# Mutating a minibinder against a Psychrobacter HEAT repeat protein

The target is a HEAT repeat domain-containing protein from Psychrobacter.

Target sequence: MTSTDKLAQKRKLLEQQSEKIKALADNEAQSSLKCIHLLSVAGGATSETYTAIERRIIEDQDPDGAYHLALMAQSTSDLPVDARQLIELVVTKGNNTQLLSLLKNLPVPPVEMIKQKVVESGDAASIAEMVGYLNANPEGIGSHSILGSGQKERIVPLSEG

Starting binder, 63 residues: SEAREEAFERLRRLVPYHRRMARRNPGNAERLTRIAREIVYEILEEAGIEEIEEVYRRVMRAL

The two are predicted to dock like this:
Amino acid sequence: MTSTDKLAQKRKLLEQQSEKIKALADNEAQSSLKCIHLLSVAGGATSETYTAIERRIIEDQDPDGAYHLALMAQSTSDLPVDARQLIELVVTKGNNTQLLSLLKNLPVPPVEMIKQKVVESGDAASIAEMVGYLNANPEGIGSHSILGSGQKERIVPLSEG
Amino acid sequence: SEAREEAFERLRRLVPYHRRMARRNPGNAERLTRIAREIVYEILEEAGIEEIEEVYRRVMRAL
């Protein structure tokens, strides 16, 4: 099998898996985390499939799906999702573990909103972790452009990183 | 068979991915594990794996 034939075969298999994932996202409430797991099993999906998963997350107001898809968008360039909208959902409805993870892993996290939510929670362990992190990292992480703008590619493989 | 090989390749990807997600969000580990169980069974059923229960137990020990 030539290298061109191998690429065509991989593309076809990914499209087949993408159609199954997209159908799940379109038809099943609360399916976003399963769809995200299936993305990893398949190694990526079509742009339409990522869009369908994002739509499911927003429709369900699911902070767990939003958190994991936002992290995936951070590690895979040009993922066709609106990372800003996902991050806003996590800040609004997410738990302290998710909020602290966003604080540490986003290039330009919404620091003041996260601080407010973590303090409002009253959880001493989370507040201490947040304060410790901010004291150790007063400059924060460097600025980055807006995430998730790659709509030119029909098939978007996941990066390994 | 080709279906069997594909199934095990998918399971090999699932395990480290699930472990990474669970580490990143321990508050959701129970929900993530339940989802992984569903996916493991679906992969095995789709591929027609005869020793489903043996493979399932092995995969679940790795999660």

Nothing here was measured: every structure and outcome is a computed prediction.

## 1. R31→S

Q: Is the binder mutation R31→S good or bad for predicted binding?

A: Bad, by a wide margin. R31, in the binder's second helix, forms a salt bridge with target D64 and lies against target L33. Serine, short and uncharged, holds neither. The starting design remains the current lead.

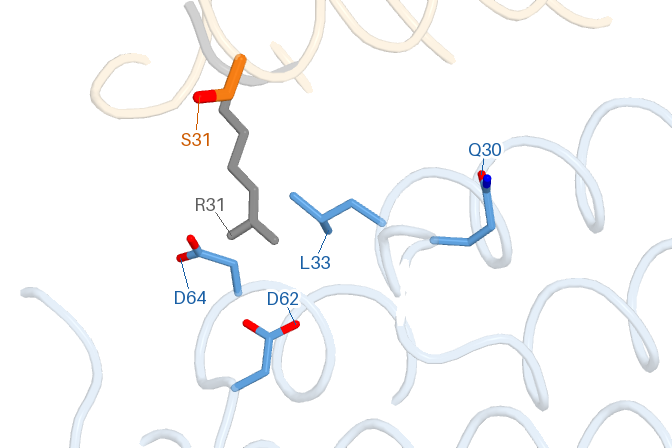
R31→S near target L33 and D64, with the old side chain gray, the new one orange and target residues blue. Each close-up shows one of several predicted models, with close polar atoms joined by dashes; the text follows the consensus of the predictions, so the two can differ.

## 2. E42→R

Q: Would the binder be expected to bind better or worse after E42→R?

A: Much worse, apparently. E42, in the second helix, pairs with target K34. Arginine would put one positive charge against another, which may be why the model cannot place this candidate reliably. The lead stands.

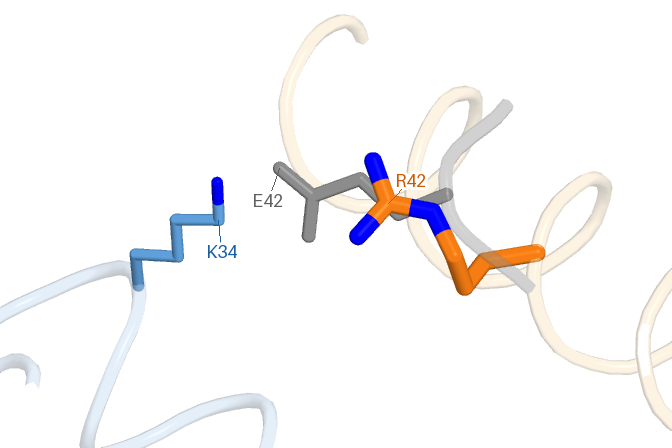
E42→R beside target K34.

## 3. R13→Q + E42→S

Q: May I ask whether R13→Q + E42→S is bad news for modelled binding?

A: Yes, very bad news, and both mutations are dropped. R13, in the first helix, touches target V41 and hydrogen-bonds to its backbone, while serine at 42 has no charge to offer target K34. The docking becomes uncertain, and either mutation could be responsible.

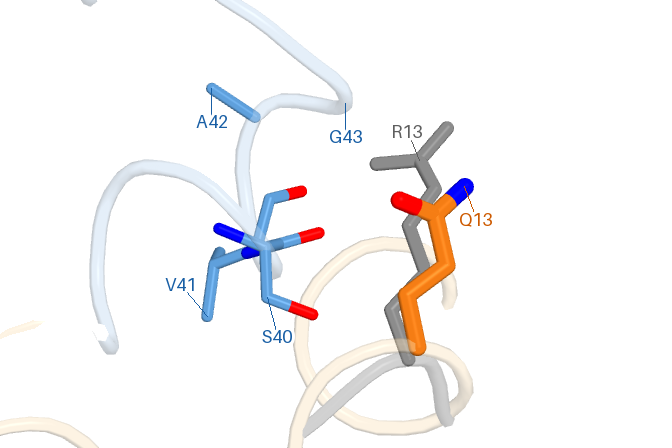
R13→Q, laid onto the earlier design's pose, near target S40, V41, A42 and G43.

## 4. R31→Y + L32→F

Q: Say whether R31→Y + L32→F raises predicted binding.

A: It doesn't; it lowers it sharply, so the lead is unchanged. Tyrosine keeps the contact with target L33 but loses the D64 salt bridge. Next door, phenylalanine retains only H37 of leucine's target partners, L33 and H37. Together with the R31→S result, this suggests that charge matters at 31, though F32 may share the blame.

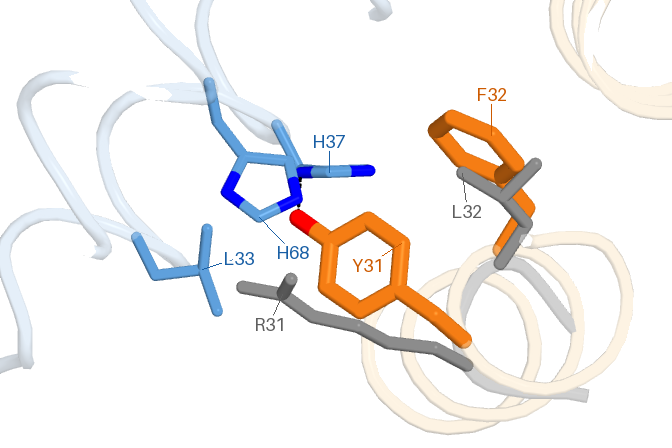
R31→Y + L32→F near target L33, H37 and H68, with the old binder laid onto the new pose.

## 5. Y17→D

Q: Does Y17→D impair binding in the model?

A: Yes, predicted binding is severely impaired. The ring of Y17, in the first helix, rests on target S40. Aspartate offers much less surface and a charge that is probably costly to bury. No dependable binding arrangement emerges, and tyrosine stays.

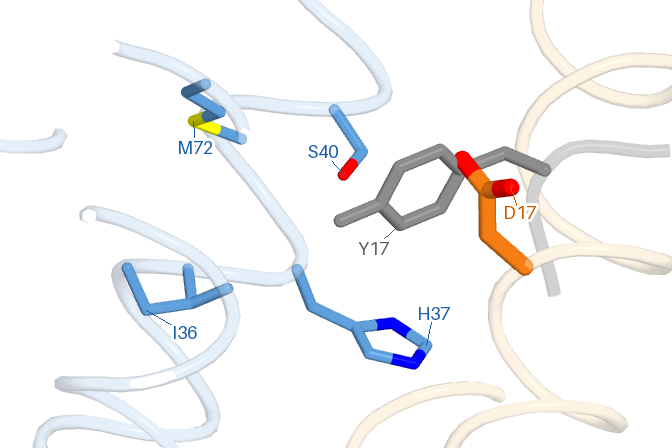
Y17→D among target I36, H37, S40 and M72.

## 6. I39→L

Q: Is I39→L predicted to make the binder stickier?

A: No, less sticky, so isoleucine stays. Both side chains reach from the second helix to target K34, H37 and L38, so the contacts don't explain the drop. Perhaps branching close to the backbone fits this spot better.

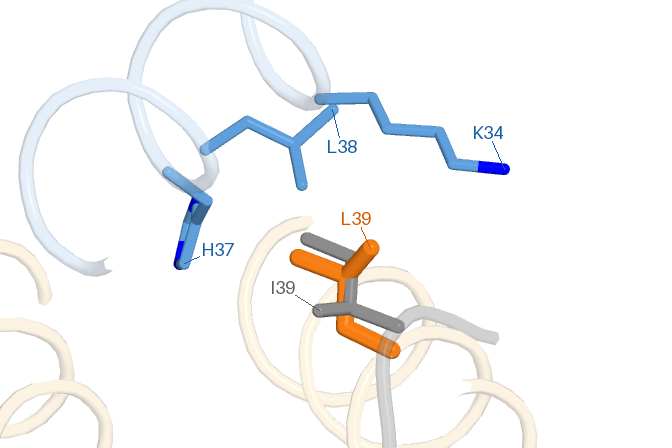
I39→L beside target K34, H37 and L38.

## 7. N25→Q + E46→D

Q: Good or bad for computed binding: N25→Q + E46→D?

A: Very bad, and neither is kept. N25, in the loop between the binder's helices, sits against target Y67; E46, in the second helix, forms a salt bridge with target K20. Glutamine may be too long, or aspartate too short, but the model settles on no clear placement that could tell us.

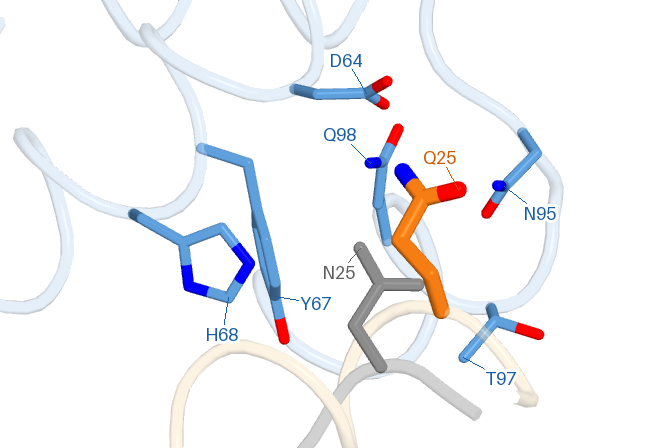
N25→Q, laid onto the earlier design's pose, near target D64, Y67, H68 and Q98.

## 8. V40→T

Q: Should we expect better or worse binding after V40→T?

A: Better, according to the prediction, and this candidate becomes the current lead. Threonine swaps a methyl for a hydroxyl in the second helix. Neither residue touches the target consistently, so the contacts leave the gain unexplained.

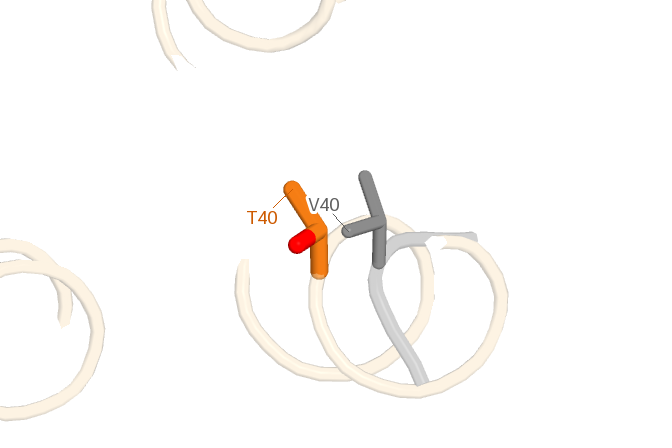
V40→T, with no target residue close enough to draw.

## 9. Y17→F + M21→A

Q: Is Y17→F + M21→A bad news for predicted binding?

A: No, it's good news, and both join the lead. In that T40 design, Y17 touches target I36, H37 and S40; phenylalanine keeps these and adds M72. One helical turn along, alanine gives up methionine's packing against target H37 and H68, only grazing H68. Losing the hydroxyl may suit a largely nonpolar patch, or alanine may relieve crowding; the pair cannot separate these effects.

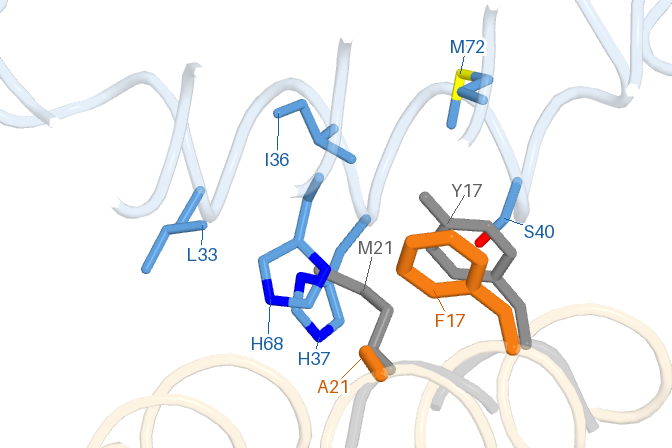
Y17→F + M21→A near target I36, H37, S40, H68 and M72.

## 10. I35→A

Q: Say whether I35→A raises modelled affinity.

A: It doesn't; predicted affinity falls steeply, and I35 stays. From the second helix, isoleucine covers target L33, K34 and H37, whereas alanine no longer reaches L33. The binder's loop also changes its contacts: N25 loses a hydrogen bond to target H68 and meets Q98. The nonpolar bulk at 35 probably helps seat this whole region.

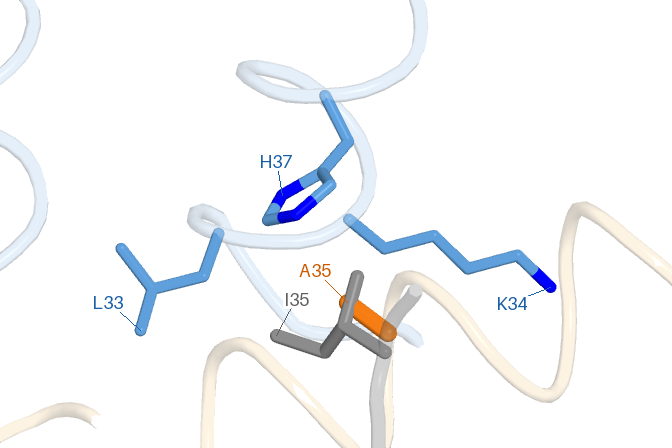
I35→A beside target L33, K34 and H37.

## 11. N25→D + I39→V

Q: Does N25→D + I39→V impair predicted binding?

A: No, it improves it, and both are carried forward. D25 keeps asparagine's hydrogen bond to target H68, adds one to Q98, and nestles against Y67 and H68. As a strong hydrogen-bond acceptor, it may gain enough to offset the like charge of nearby target D64. V39 lets go of target H37 but retains K34, L38 and isoleucine's branching near the backbone. Neither mutation can take the credit alone.

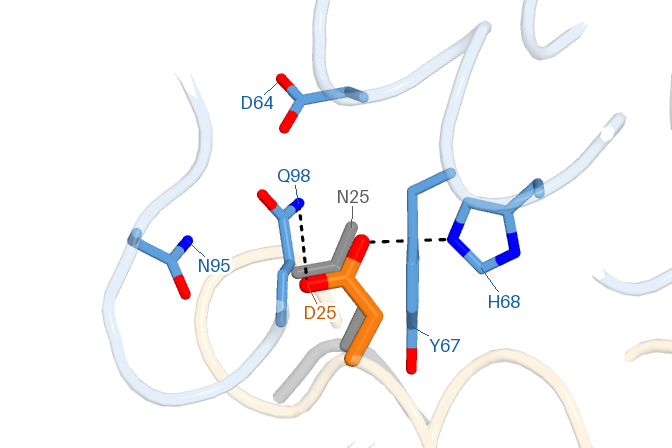
N25→D among target D64, Y67, H68, N95 and Q98.

## 12. R13→T

Q: Does R13→T make the binder stickier in the model?

A: No, about equally sticky by prediction, so the lead keeps R13. Arginine's hydrogen bond to the target V41 backbone and its packing on V41 and G43 give way to faint contact with S40 and V41. These interactions seem dispensable here. That points toward E42→S as the trouble in candidate 3, although the background and the substitution at 13 differ.

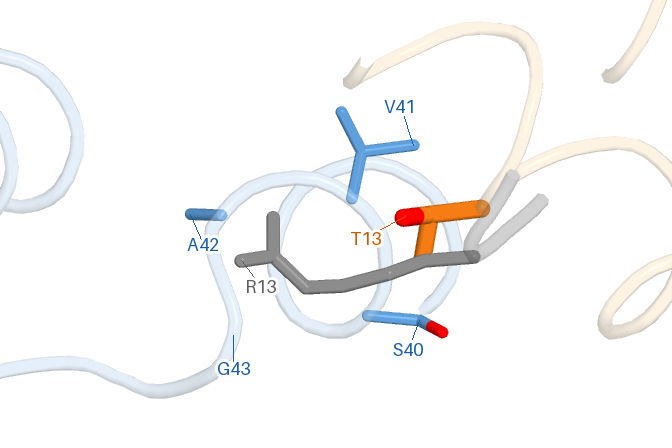
R13→T near target S40, V41, A42 and G43.

## 13. F17→Q + I43→V

Q: For predicted binding, is F17→Q + I43→V good or bad?

A: Bad, and the lead holds. Of the ring's target partners, I36, H37 and S40, glutamine keeps only S40. In the second helix, valine scarcely reaches target V41, which isoleucine covers. Both mutations remove nonpolar surface, and new contact between binder L14 and target H37 apparently does not compensate.

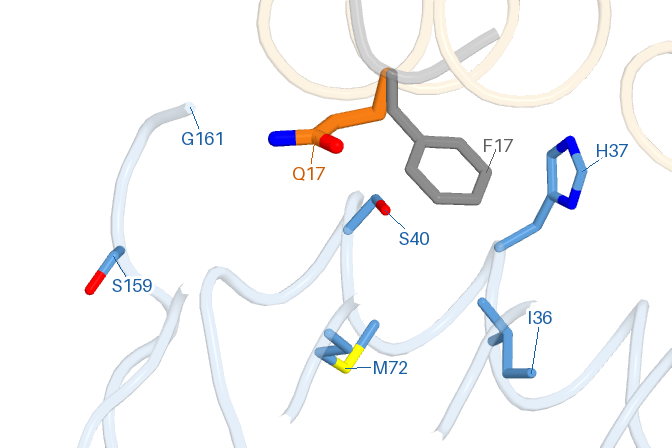
F17→Q near target I36, H37, S40 and M72.

## 14. A21→M + D25→N

Q: Would binding be predicted better or worse after A21→M + D25→N?

A: Worse, apparently, so A21 and D25 stay. Restoring methionine recovers the packing against target H37 and H68, but asparagine only brushes its neighbours, losing the hydrogen bonds to H68 and Q98. Binder L32 and V39 also release target L33 and K34, respectively, while R31 gains a salt bridge to target D62. The looser loop is a plausible cause, though methionine may contribute.

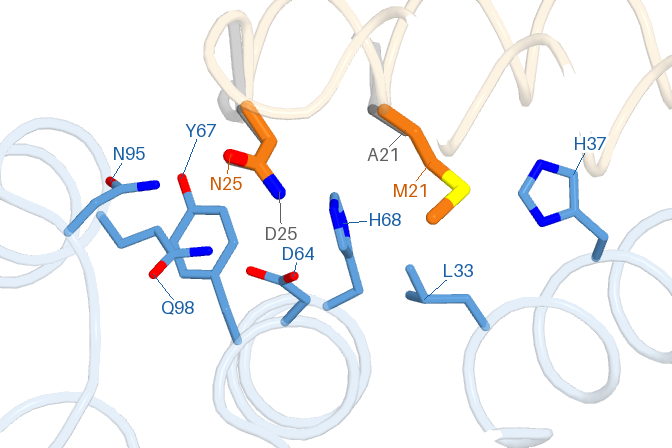
A21→M + D25→N near target H37, D64, Y67, H68 and Q98.

## 15. E6→P + R20→I

Q: Might E6→P + R20→I be bad news for computed binding?

A: No, neither good nor bad, and the lead is retained. Both sit in the first helix. Proline weakens E6's contact with target L13, and neither residue at 20 has a lasting target partner. Proline usually disturbs helices, but may be tolerated this near the chain's start.

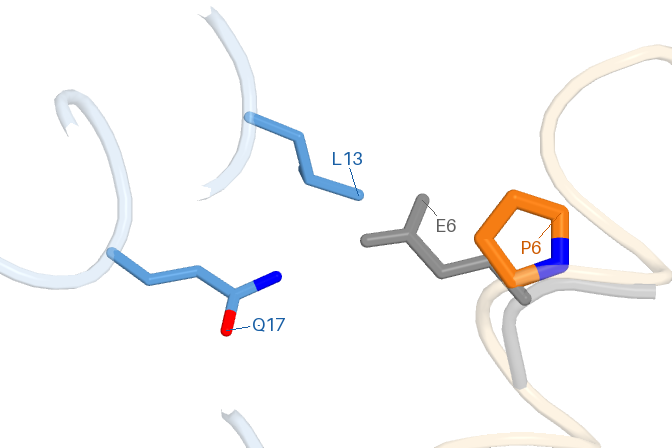
E6→P near target L13 and Q17.

## 16. A21→H + I43→M

Q: Say whether A21→H + I43→M raises predicted binding.

A: It doesn't; predicted binding is flat, and neither is adopted. Where alanine only grazes target H68, histidine hydrogen-bonds to it and also lies against L71. Methionine preserves the contact with target V41, and binder E9 gains a salt bridge to target K10. Extra contacts need not bring a better outcome.

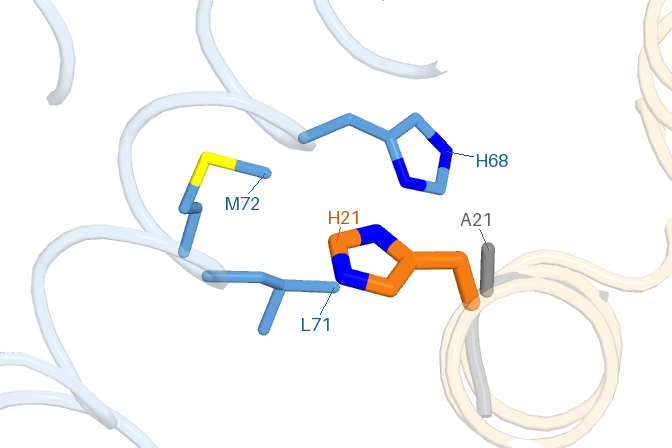
A21→H beside target H68, L71 and M72.

## What the predictions favor

The best design is candidate 11, carrying Y17→F + M21→A + N25→D + I39→V + V40→T. It is predicted to bind far better than the start, with a confidently modelled interface.

Final binder: SEAREEAFERLRRLVPFHRRAARRDPGNAERLTRIAREVTYEILEEAGIEEIEEVYRRVMRAL

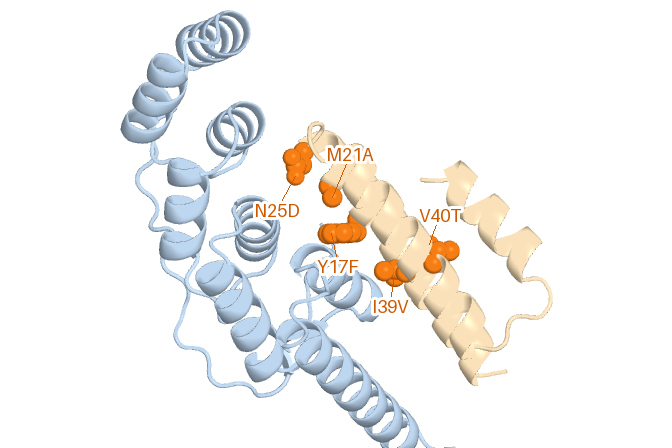
The final complex, with the target pale blue, the binder pale orange and side chains that differ from the start as orange spheres.

The predictions favor a nonpolar centre on the target helix running from L33 to V41. That means an aromatic ring at binder 17 against target I36, H37 and S40, and isoleucine's bulk at binder 35 against target L33, K34 and H37. They also favor valine or isoleucine at 39 and, less certainly, a sizeable nonpolar residue at 43 over target V41.

Around that centre, they favor matched charges: binder R31 with target D64, E42 with K34 and, tentatively, E46 with K20. In the loop, D25 appears to suit target H68 and Q98, though it is never tested alone. Threonine at 40 helps without steady contact, while positions 6, 13, 20 and 21 seem more forgiving.

The changes to avoid are an uncharged residue at 31, a positive charge at 42, a polar residue without a ring at 17, alanine at 35 and leucine at 39.